A phenylalanine in a loop of the small ribosomal subunit protein uS17c was the most distinctive residue of the site addressed here, offering an aromatic ring for a 115-residue nanobody to surround. All structures and outcomes below are computational predictions, and none was measured in an experiment.

Target sequence: MAKKETSGIVVSNKMNKTIVVAVKKQIPHKKYGKIITKTNKYYAHDSFNECCIGDRVKIQEIRPLSKNKRWNLIELITKK

Starting nanobody: EVQLVESGGGLVQTGDSLRLSCAASGSIEDVLQMAWFRQAPGKQRELVARVYGEDATSYADFAKVRFTISRDTAKQTVYLQMSSLRPEDTAVYYCAVDDHYNNYWGQGTQVTVSS

Backbone model:
Amino acid sequence: MAKKETSGIVVSNKMNKTIVVAVKKQIPHKKYGKIITKTNKYYAHDSFNECCIGDRVKIQEIRPLSKNKRWNLIELITKK
Amino acid sequence: EVQLVESGGGLVQTGDSLRLSCAASGSIEDVLQMAWFRQAPGKQRELVARVYGEDATSYADFAKVRFTISRDTAKQTVYLQMSSLRPEDTAVYYCAVDDHYNNYWGQGTQVTVSS
């Protein structure tokens, strides 16, 4: 079964083993004929506390580890 | 308490290959990921590679071509195959396991690559 993956920028690393990742998607707006940007924030598990604010990361959807944490850090793409 | 034990390090020459192993001394349930880190003298510890999910892998840029992580889930063992070794790969290599609640770290194994 395919797992959803996405990438984004770390905006918080204050919680132990937890990062907040901001993911931007560009969505065509049919009514106005433009591209708009939506930003979603996800809680992701950072097993070894590797990330800093500003890092670009890839995350994969997993079973919920807590009420709001259902993503896992799988790659640190670019360090800030 | 469960311990991770690395083996396979040593002194090799530039261009050589080396295989590191890391075995757990007891059961670790619900493993989220296993990883190799390394730390060279005077430098911060850095990720080398990780394995997660159903044997999916991810590598640091320096490792993508030359190193391969794998695991044997039945033996609770993780491996790092290192090829085309260079002096800048000289470091202590640590294995690590996360089971969501706890982190487990090995004591490290020294890899030294002479020019």

Numbering runs sequentially along each chain, without an antibody scheme, and residues belong to the binder unless marked as the target's. In the starting design, the first running best, that phenylalanine, target F48, was enclosed by Q33 and A35 of CDR1, A96, D98 and N103 of CDR3, and framework residues F37 and W105. Three salt bridges joined D30 to target R63, R50 to target E50, and D98 to target K17.

## Mutant 1: Y52I/H100Y

The modelled interface deteriorated. In CDR2, I52 lay against target I74 as the tyrosine had. In CDR3, Y100 kept the histidine's contact with target L65 and added others with target K17, H45 and K69. R50 stopped packing against target I74, but the contacts do not clearly explain the decline.

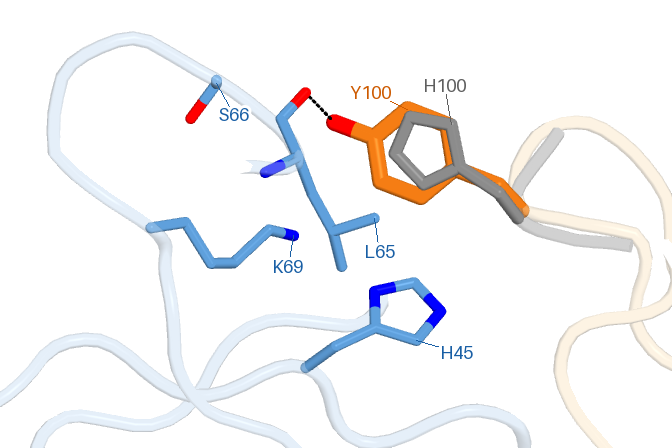
H100Y near target H45, L65 and K69, with the old side chain gray, the new one orange and target residues blue. Only one of the repeated predictions is pictured each time, with dashes for its possible hydrogen bonds; the text counts only contacts that most of the models share.

## Mutant 2: D30S/Q33E

This CDR1 pair was predicted to be deleterious. Neutral S30 gave up the salt bridge to target R63. E33 preserved the glutamine's contacts with target S47 and F48 but brought a negative charge near target E50. Either electrostatic change could have been costly.

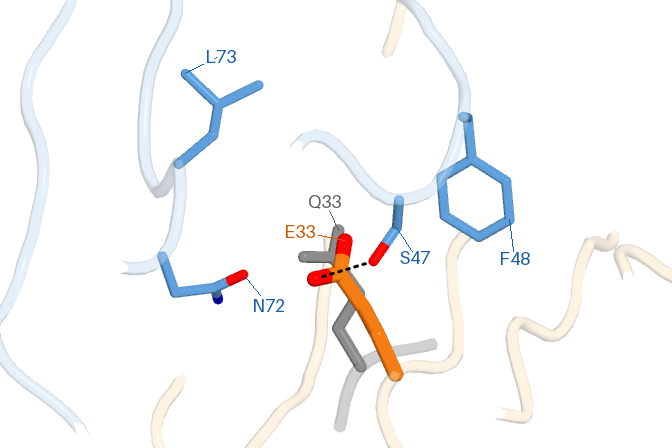
Q33E beside target S47, F48, N72 and L73.

## Mutant 3: R50S/S58D

Predicted binding was much weaker, and no reliable pose emerged. In CDR2, R50 had paired with target E50 and packed against target I74, whose backbone accepted or shared hydrogen bonds with both R50 and S58. Serine has neither arginine's reach nor its charge, a plausible reason for the decline.

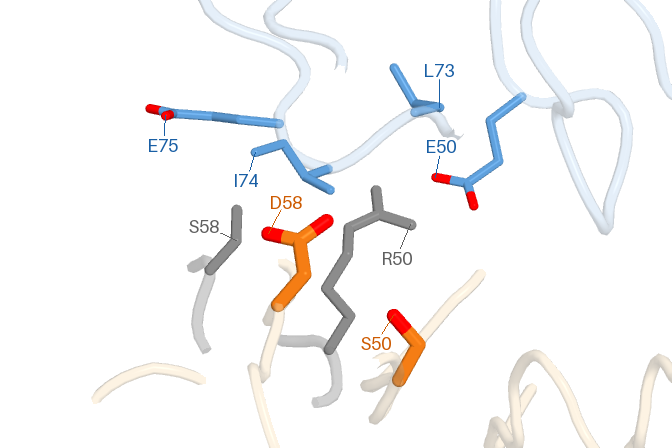
R50S and S58D with target E50, L73, I74 and E75.

## Mutant 4: R50N/S58A/N103Y

The modelled interface deteriorated sharply, leaving the binder's placement uncertain. Asparagine cannot form R50's salt bridge, and alanine lacks the hydroxyl of S58. Tyrosine replaced a compact amide that had touched target F48 and hydrogen-bonded to target K17 and the S47 backbone.

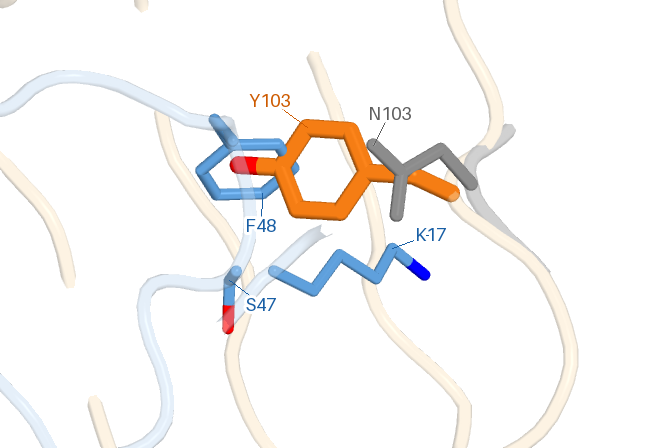
N103Y, laid onto the earlier design's pose, near target K17, S47 and F48.

## Mutant 5: Y52L/H100F

These replacements were predicted to be strongly deleterious. Y52 had rested on target I74 and H100 on target L65. Leucine and phenylalanine could in principle suit such nonpolar partners, and without a dependable pose the cause remained unclear.

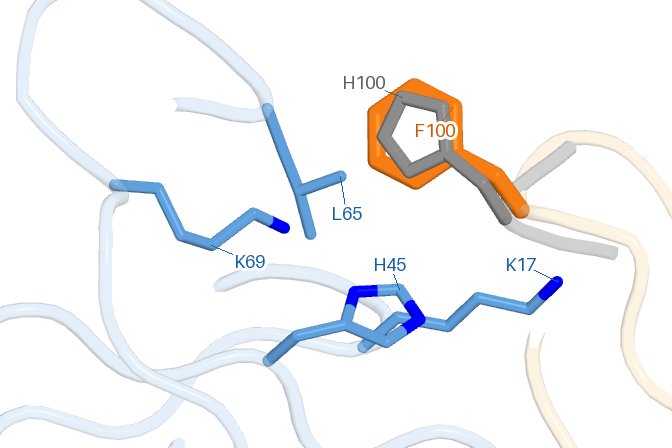
H100F among target K17, H45, L65 and K69.

## Mutant 6: L32I/R50T/N103H

Predicted binding became far weaker, with no settled binding mode. Isoleucine altered the branching of a CDR1 side chain lying against target H45 and L65, threonine removed the charge facing target E50, and histidine put a ring beside target F48. Their effects could not be separated.

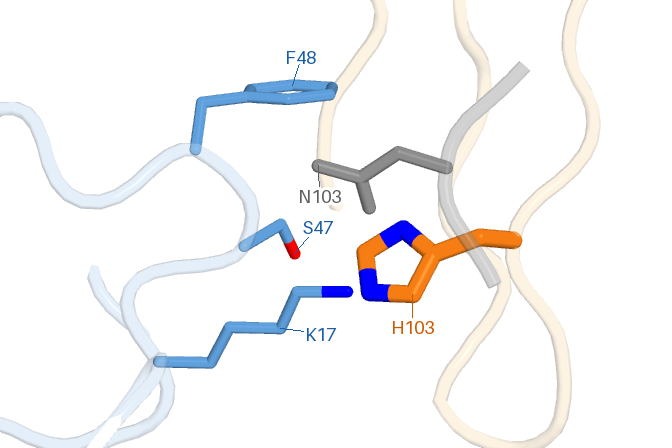
N103H next to target K17, S47 and F48.

## Mutant 7: Y52F/A96R

The modelled interface deteriorated greatly, and the complex could not be placed with confidence. F52 lacked only the hydroxyl of the tyrosine on target I74. R96, however, put a long, charged side chain where a methyl group had met target F48, making crowding the likelier explanation.

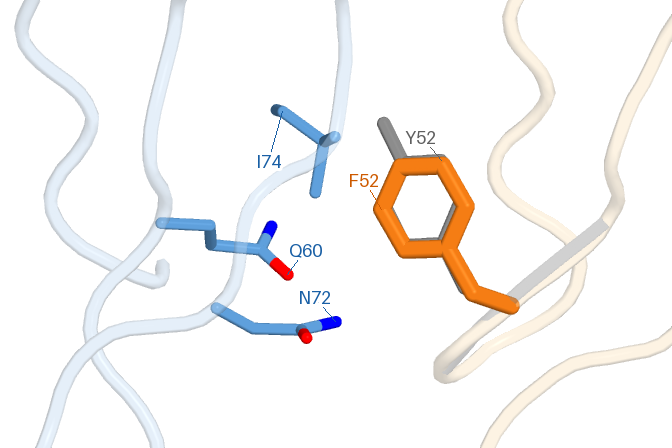
Y52F, laid onto the earlier design's pose, with target Q60, N72 and I74.

## Mutant 8: Q33E/S58G/Y59F

The modelled interface improved, and this became the running best. E33 stayed on target F48 and switched its hydrogen bond from target S47 to N72, despite the like charge of target E50 nearby. In CDR2, G58 lost the hydrogen bond to target I74, while F59, previously without steady contact, grazed target I74 and E75.

R50 gained packing and a hydrogen bond to the backbone of target L73. Y52 left target I74 and bonded to target Q60, and H100 no longer packed on target L65. The gain may reflect this broader resettling.

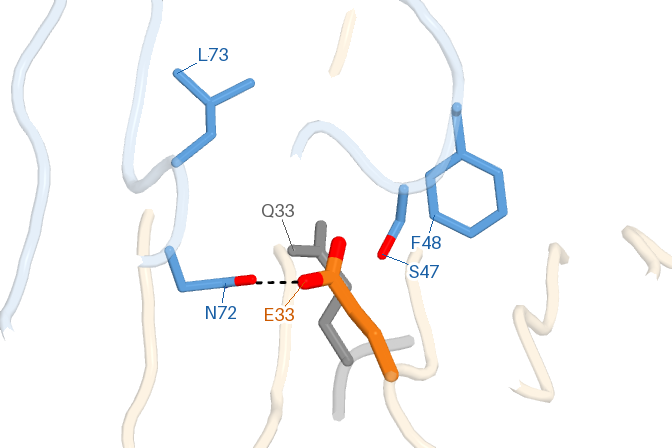
Q33E with target S47, F48, N72 and L73.

## Mutant 9: R50Y/Y101F

This pair was predicted to be highly deleterious and gave no trustworthy pose. Y101 of CDR3 had only brushed target K17, whereas R50 had engaged target E50, L73 and I74. Losing the arginine seems the more probable cause, since tyrosine offers bulk but no positive charge.

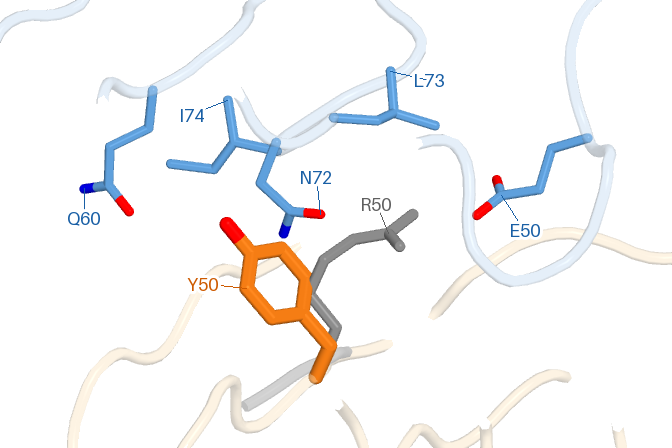
R50Y facing target E50, N72, L73 and I74.

## Mutant 10: E54N/H100Y/N103A

Predicted binding was much weaker, and the pose was unresolved. E54 of CDR2 had scarcely reached target K3, and H100 had bonded to target K17 through its backbone. Alanine removed the amide of N103, which had contacted target S47 and F48, possibly loosening the enclosure of that ring.

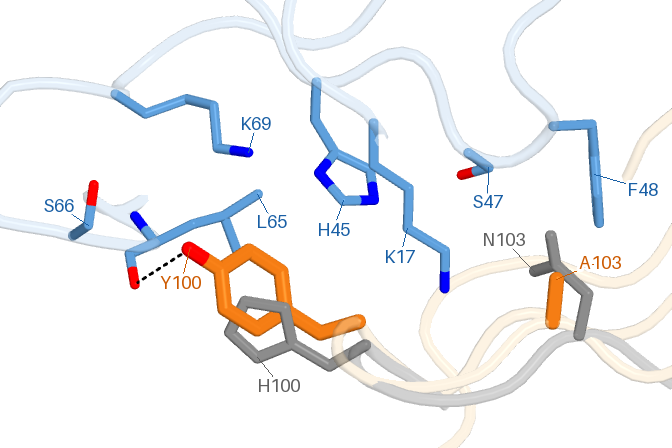
H100Y and N103A near target K17, H45, S47, F48 and L65.

## Mutant 11: G53Y/H100Y

The modelled interface deteriorated markedly. Y53 gave CDR2 new packing and a hydrogen bond with target R63, and Y100 added packing on target H45 and L65. Meanwhile, hydrogen bonds from E33 to target N72 and from Y52 to target Q60 disappeared, suggesting that the added rings disturbed the fit elsewhere.

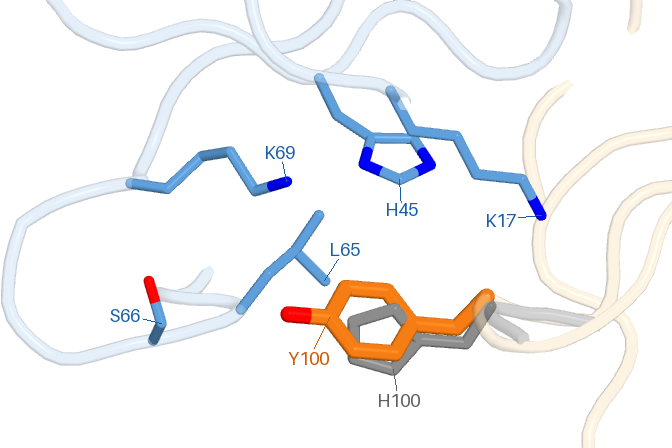
H100Y beside target K17, H45, L65 and K69.

## Mutant 12: G53Y/E54N/H100Y

The combination was predicted to be deleterious. The tyrosines again packed on target R63, H45 and L65, and the same two hydrogen bonds were lost. Y52, however, returned to target I74 and bonded to the backbone of target L73. Only E54N distinguished this mutant from the previous one, so it apparently softened the decline, although N54 merely skimmed target K3, Q60 and I62.

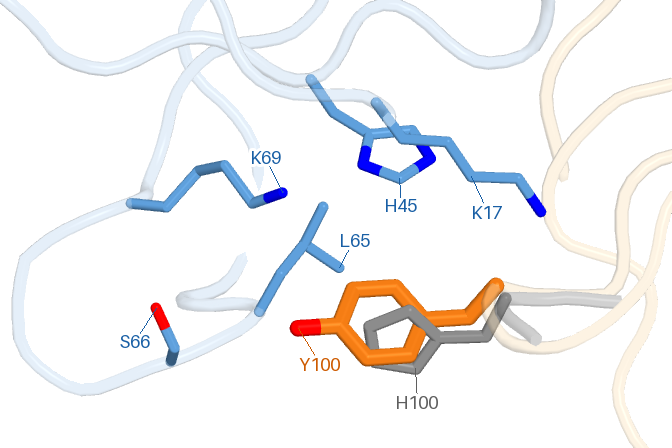
H100Y with target K17, H45, L65 and S66.

## Mutant 13: Y52I/G53Y

Predicted binding was stronger, and both replacements joined the running best. I52 gave up the tyrosine's hydrogen bond to target Q60 and packed against target Q60, N72 and I74. Y53 lay on target R63, where glycine had made no lasting contact.

D30 regained its salt bridge to target R63, H100 returned to target L65, and the F59 backbone bonded to target E75. The smaller residue at 52 may have helped accommodate the neighbouring ring, although keeping H100 also set this apart from the earlier G53Y mutants.

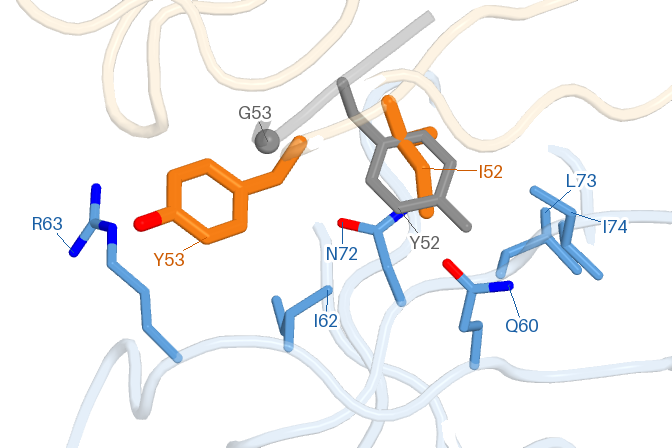
Y52I and G53Y against target Q60, I62, R63, N72 and I74.

## Mutant 14: I52W/F59Y/N103E

The modelled interface deteriorated severely. W52 made only glancing contacts where isoleucine had packed, suggesting a poor fit for the large ring. Y59 lost the backbone hydrogen bond to target E75. E103 still touched target F48 but lacked the asparagine's bonds to target K17 and S47.

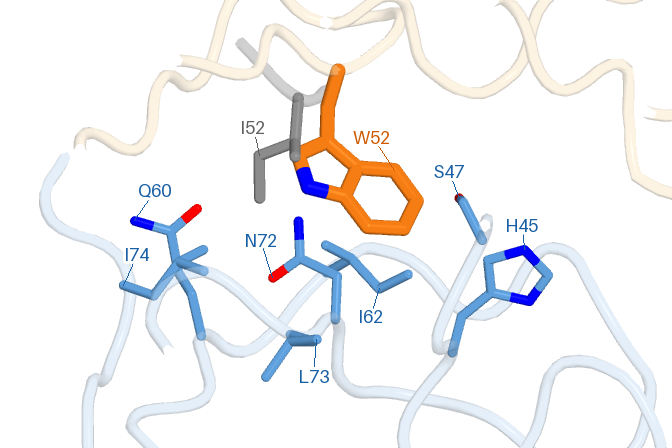
I52W near target Q60, I62, N72, L73 and I74.

## Mutant 15: D30E/R50N/D55S

Predicted binding weakened greatly. E30 preserved the salt bridge to target R63, and position 55 of CDR2 had no stable contact before or after. N50 lost the salt bridge to target E50 and hardly reached target L73 and I74, making it the most likely cause.

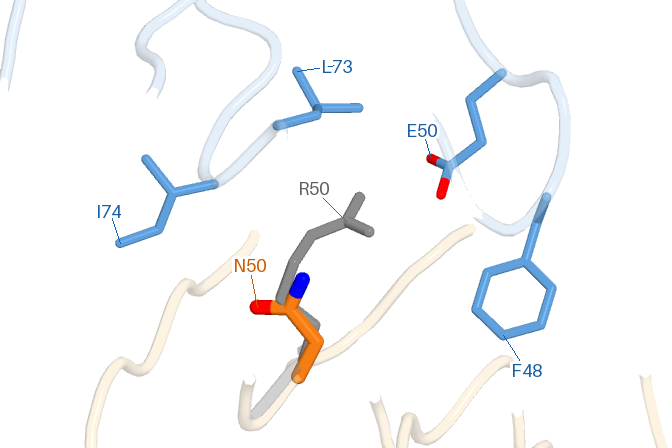
R50N with target F48, E50, L73 and I74.

## Mutant 16: D30Y/H100D

These replacements were predicted to be strongly deleterious. Y30 exchanged the salt bridge to target R63 for packing on target L65, while D100 left target L65 to pair with target R70. Similar kinds of contact survived in different places, so the size of the decline was not readily explained.

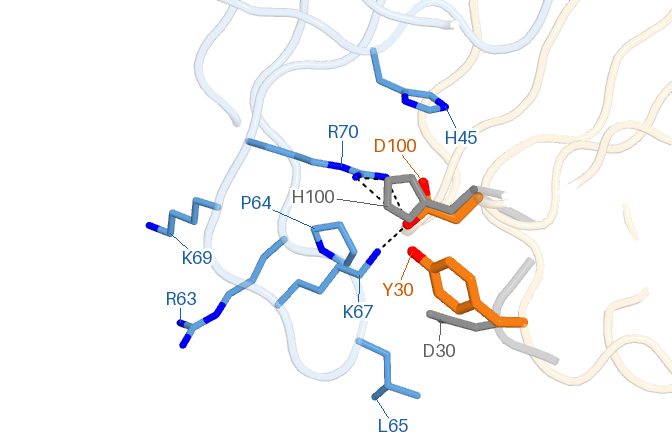
D30Y and H100D around target H45, R63, L65 and R70.

## Mutant 17: I52L/E54N

The modelled interface improved, and the pair was carried into the running best. L52 retained packing on target N72 and I74 but released target Q60. N54 hydrogen-bonded to that glutamine, abandoning the salt bridge E54 had by then formed with target K3, and Y53 gained a bond to the backbone of target R63. A neutral amide may suit this spot better, as mutant 12 also suggested.

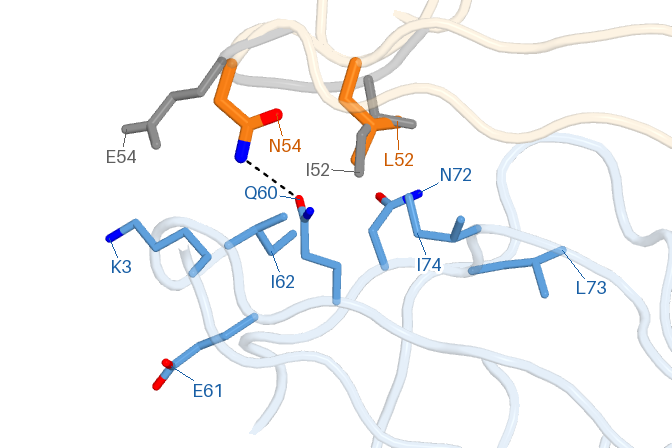
I52L and E54N with target K3, Q60, N72 and I74.

## Mutant 18: L52S/Y101L

Predicted binding was far weaker. S52 formed a hydrogen bond to target N72 but lost the leucine's packing, and the bonds from E33 to target N72 and F59 to target E75 vanished. Position 101 remained marginal against target K17, so the lost hydrophobic bulk at 52 probably mattered more.

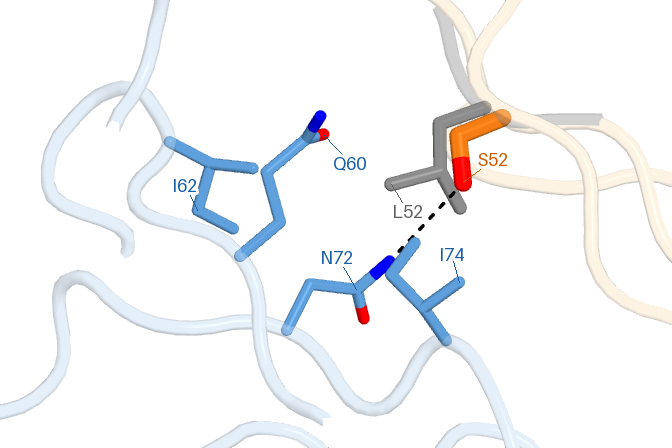
L52S beside target Q60, I62, N72 and I74.

## Mutant 19: E33Q/R50W

The modelled interface deteriorated substantially. Q33 relieved the like-charge contact with target E50 but lost the hydrogen bond to target N72. W50 kept arginine's contacts with target I74, though not those with target E50 and L73. Framework R45 paired with target E50 instead, which apparently did not compensate.

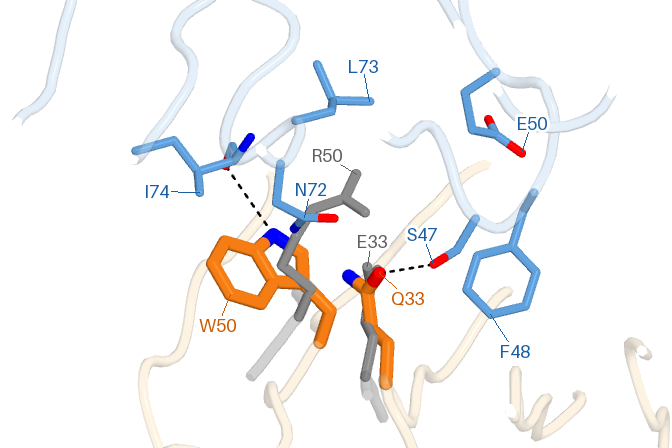
E33Q and R50W among target S47, F48, E50, N72 and I74.

## What the predictions favor

The overall best was mutant 17, carrying Q33E/Y52L/G53Y/E54N/S58G/Y59F relative to the start. Its interface was modelled with confidence, and its predicted binding was much stronger than the starting design's.

Final nanobody: EVQLVESGGGLVQTGDSLRLSCAASGSIEDVLEMAWFRQAPGKQRELVARVLYNDATGFADFAKVRFTISRDTAKQTVYLQMSSLRPEDTAVYYCAVDDHYNNYWGQGTQVTVSS

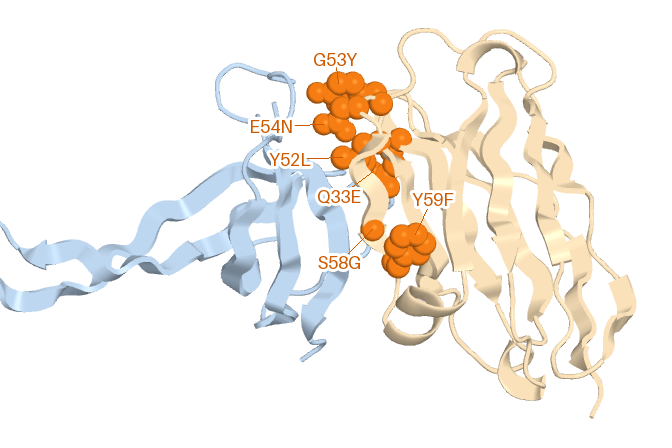
The final complex, with the target pale blue, the binder pale orange and side chains that differ from the start as orange spheres.

The predictions favored a close enclosure of target F48, with small A35 and A96, aromatic F37 and W105, and polar E33, D98 and N103. The last two also tied down target K17 and S47. Arginine was preferred at 50, where one side chain could pair with target E50 and lie along target L73 and I74.

Nearby, the models favored a medium aliphatic residue at 52 against target N72 and I74, tyrosine at 53 on target I62 and R63, and asparagine at 54 for target Q60. G58 and F59 accompanied these, with the F59 backbone and framework K64 engaging target E75. L32 and H100 covered target L65.

The changes to avoid, on these predictions, were replacing R50, H100 or N103, placing arginine at 96, and using serine or tryptophan at 52. Each was tested alongside other replacements, so these preferences remain inferences.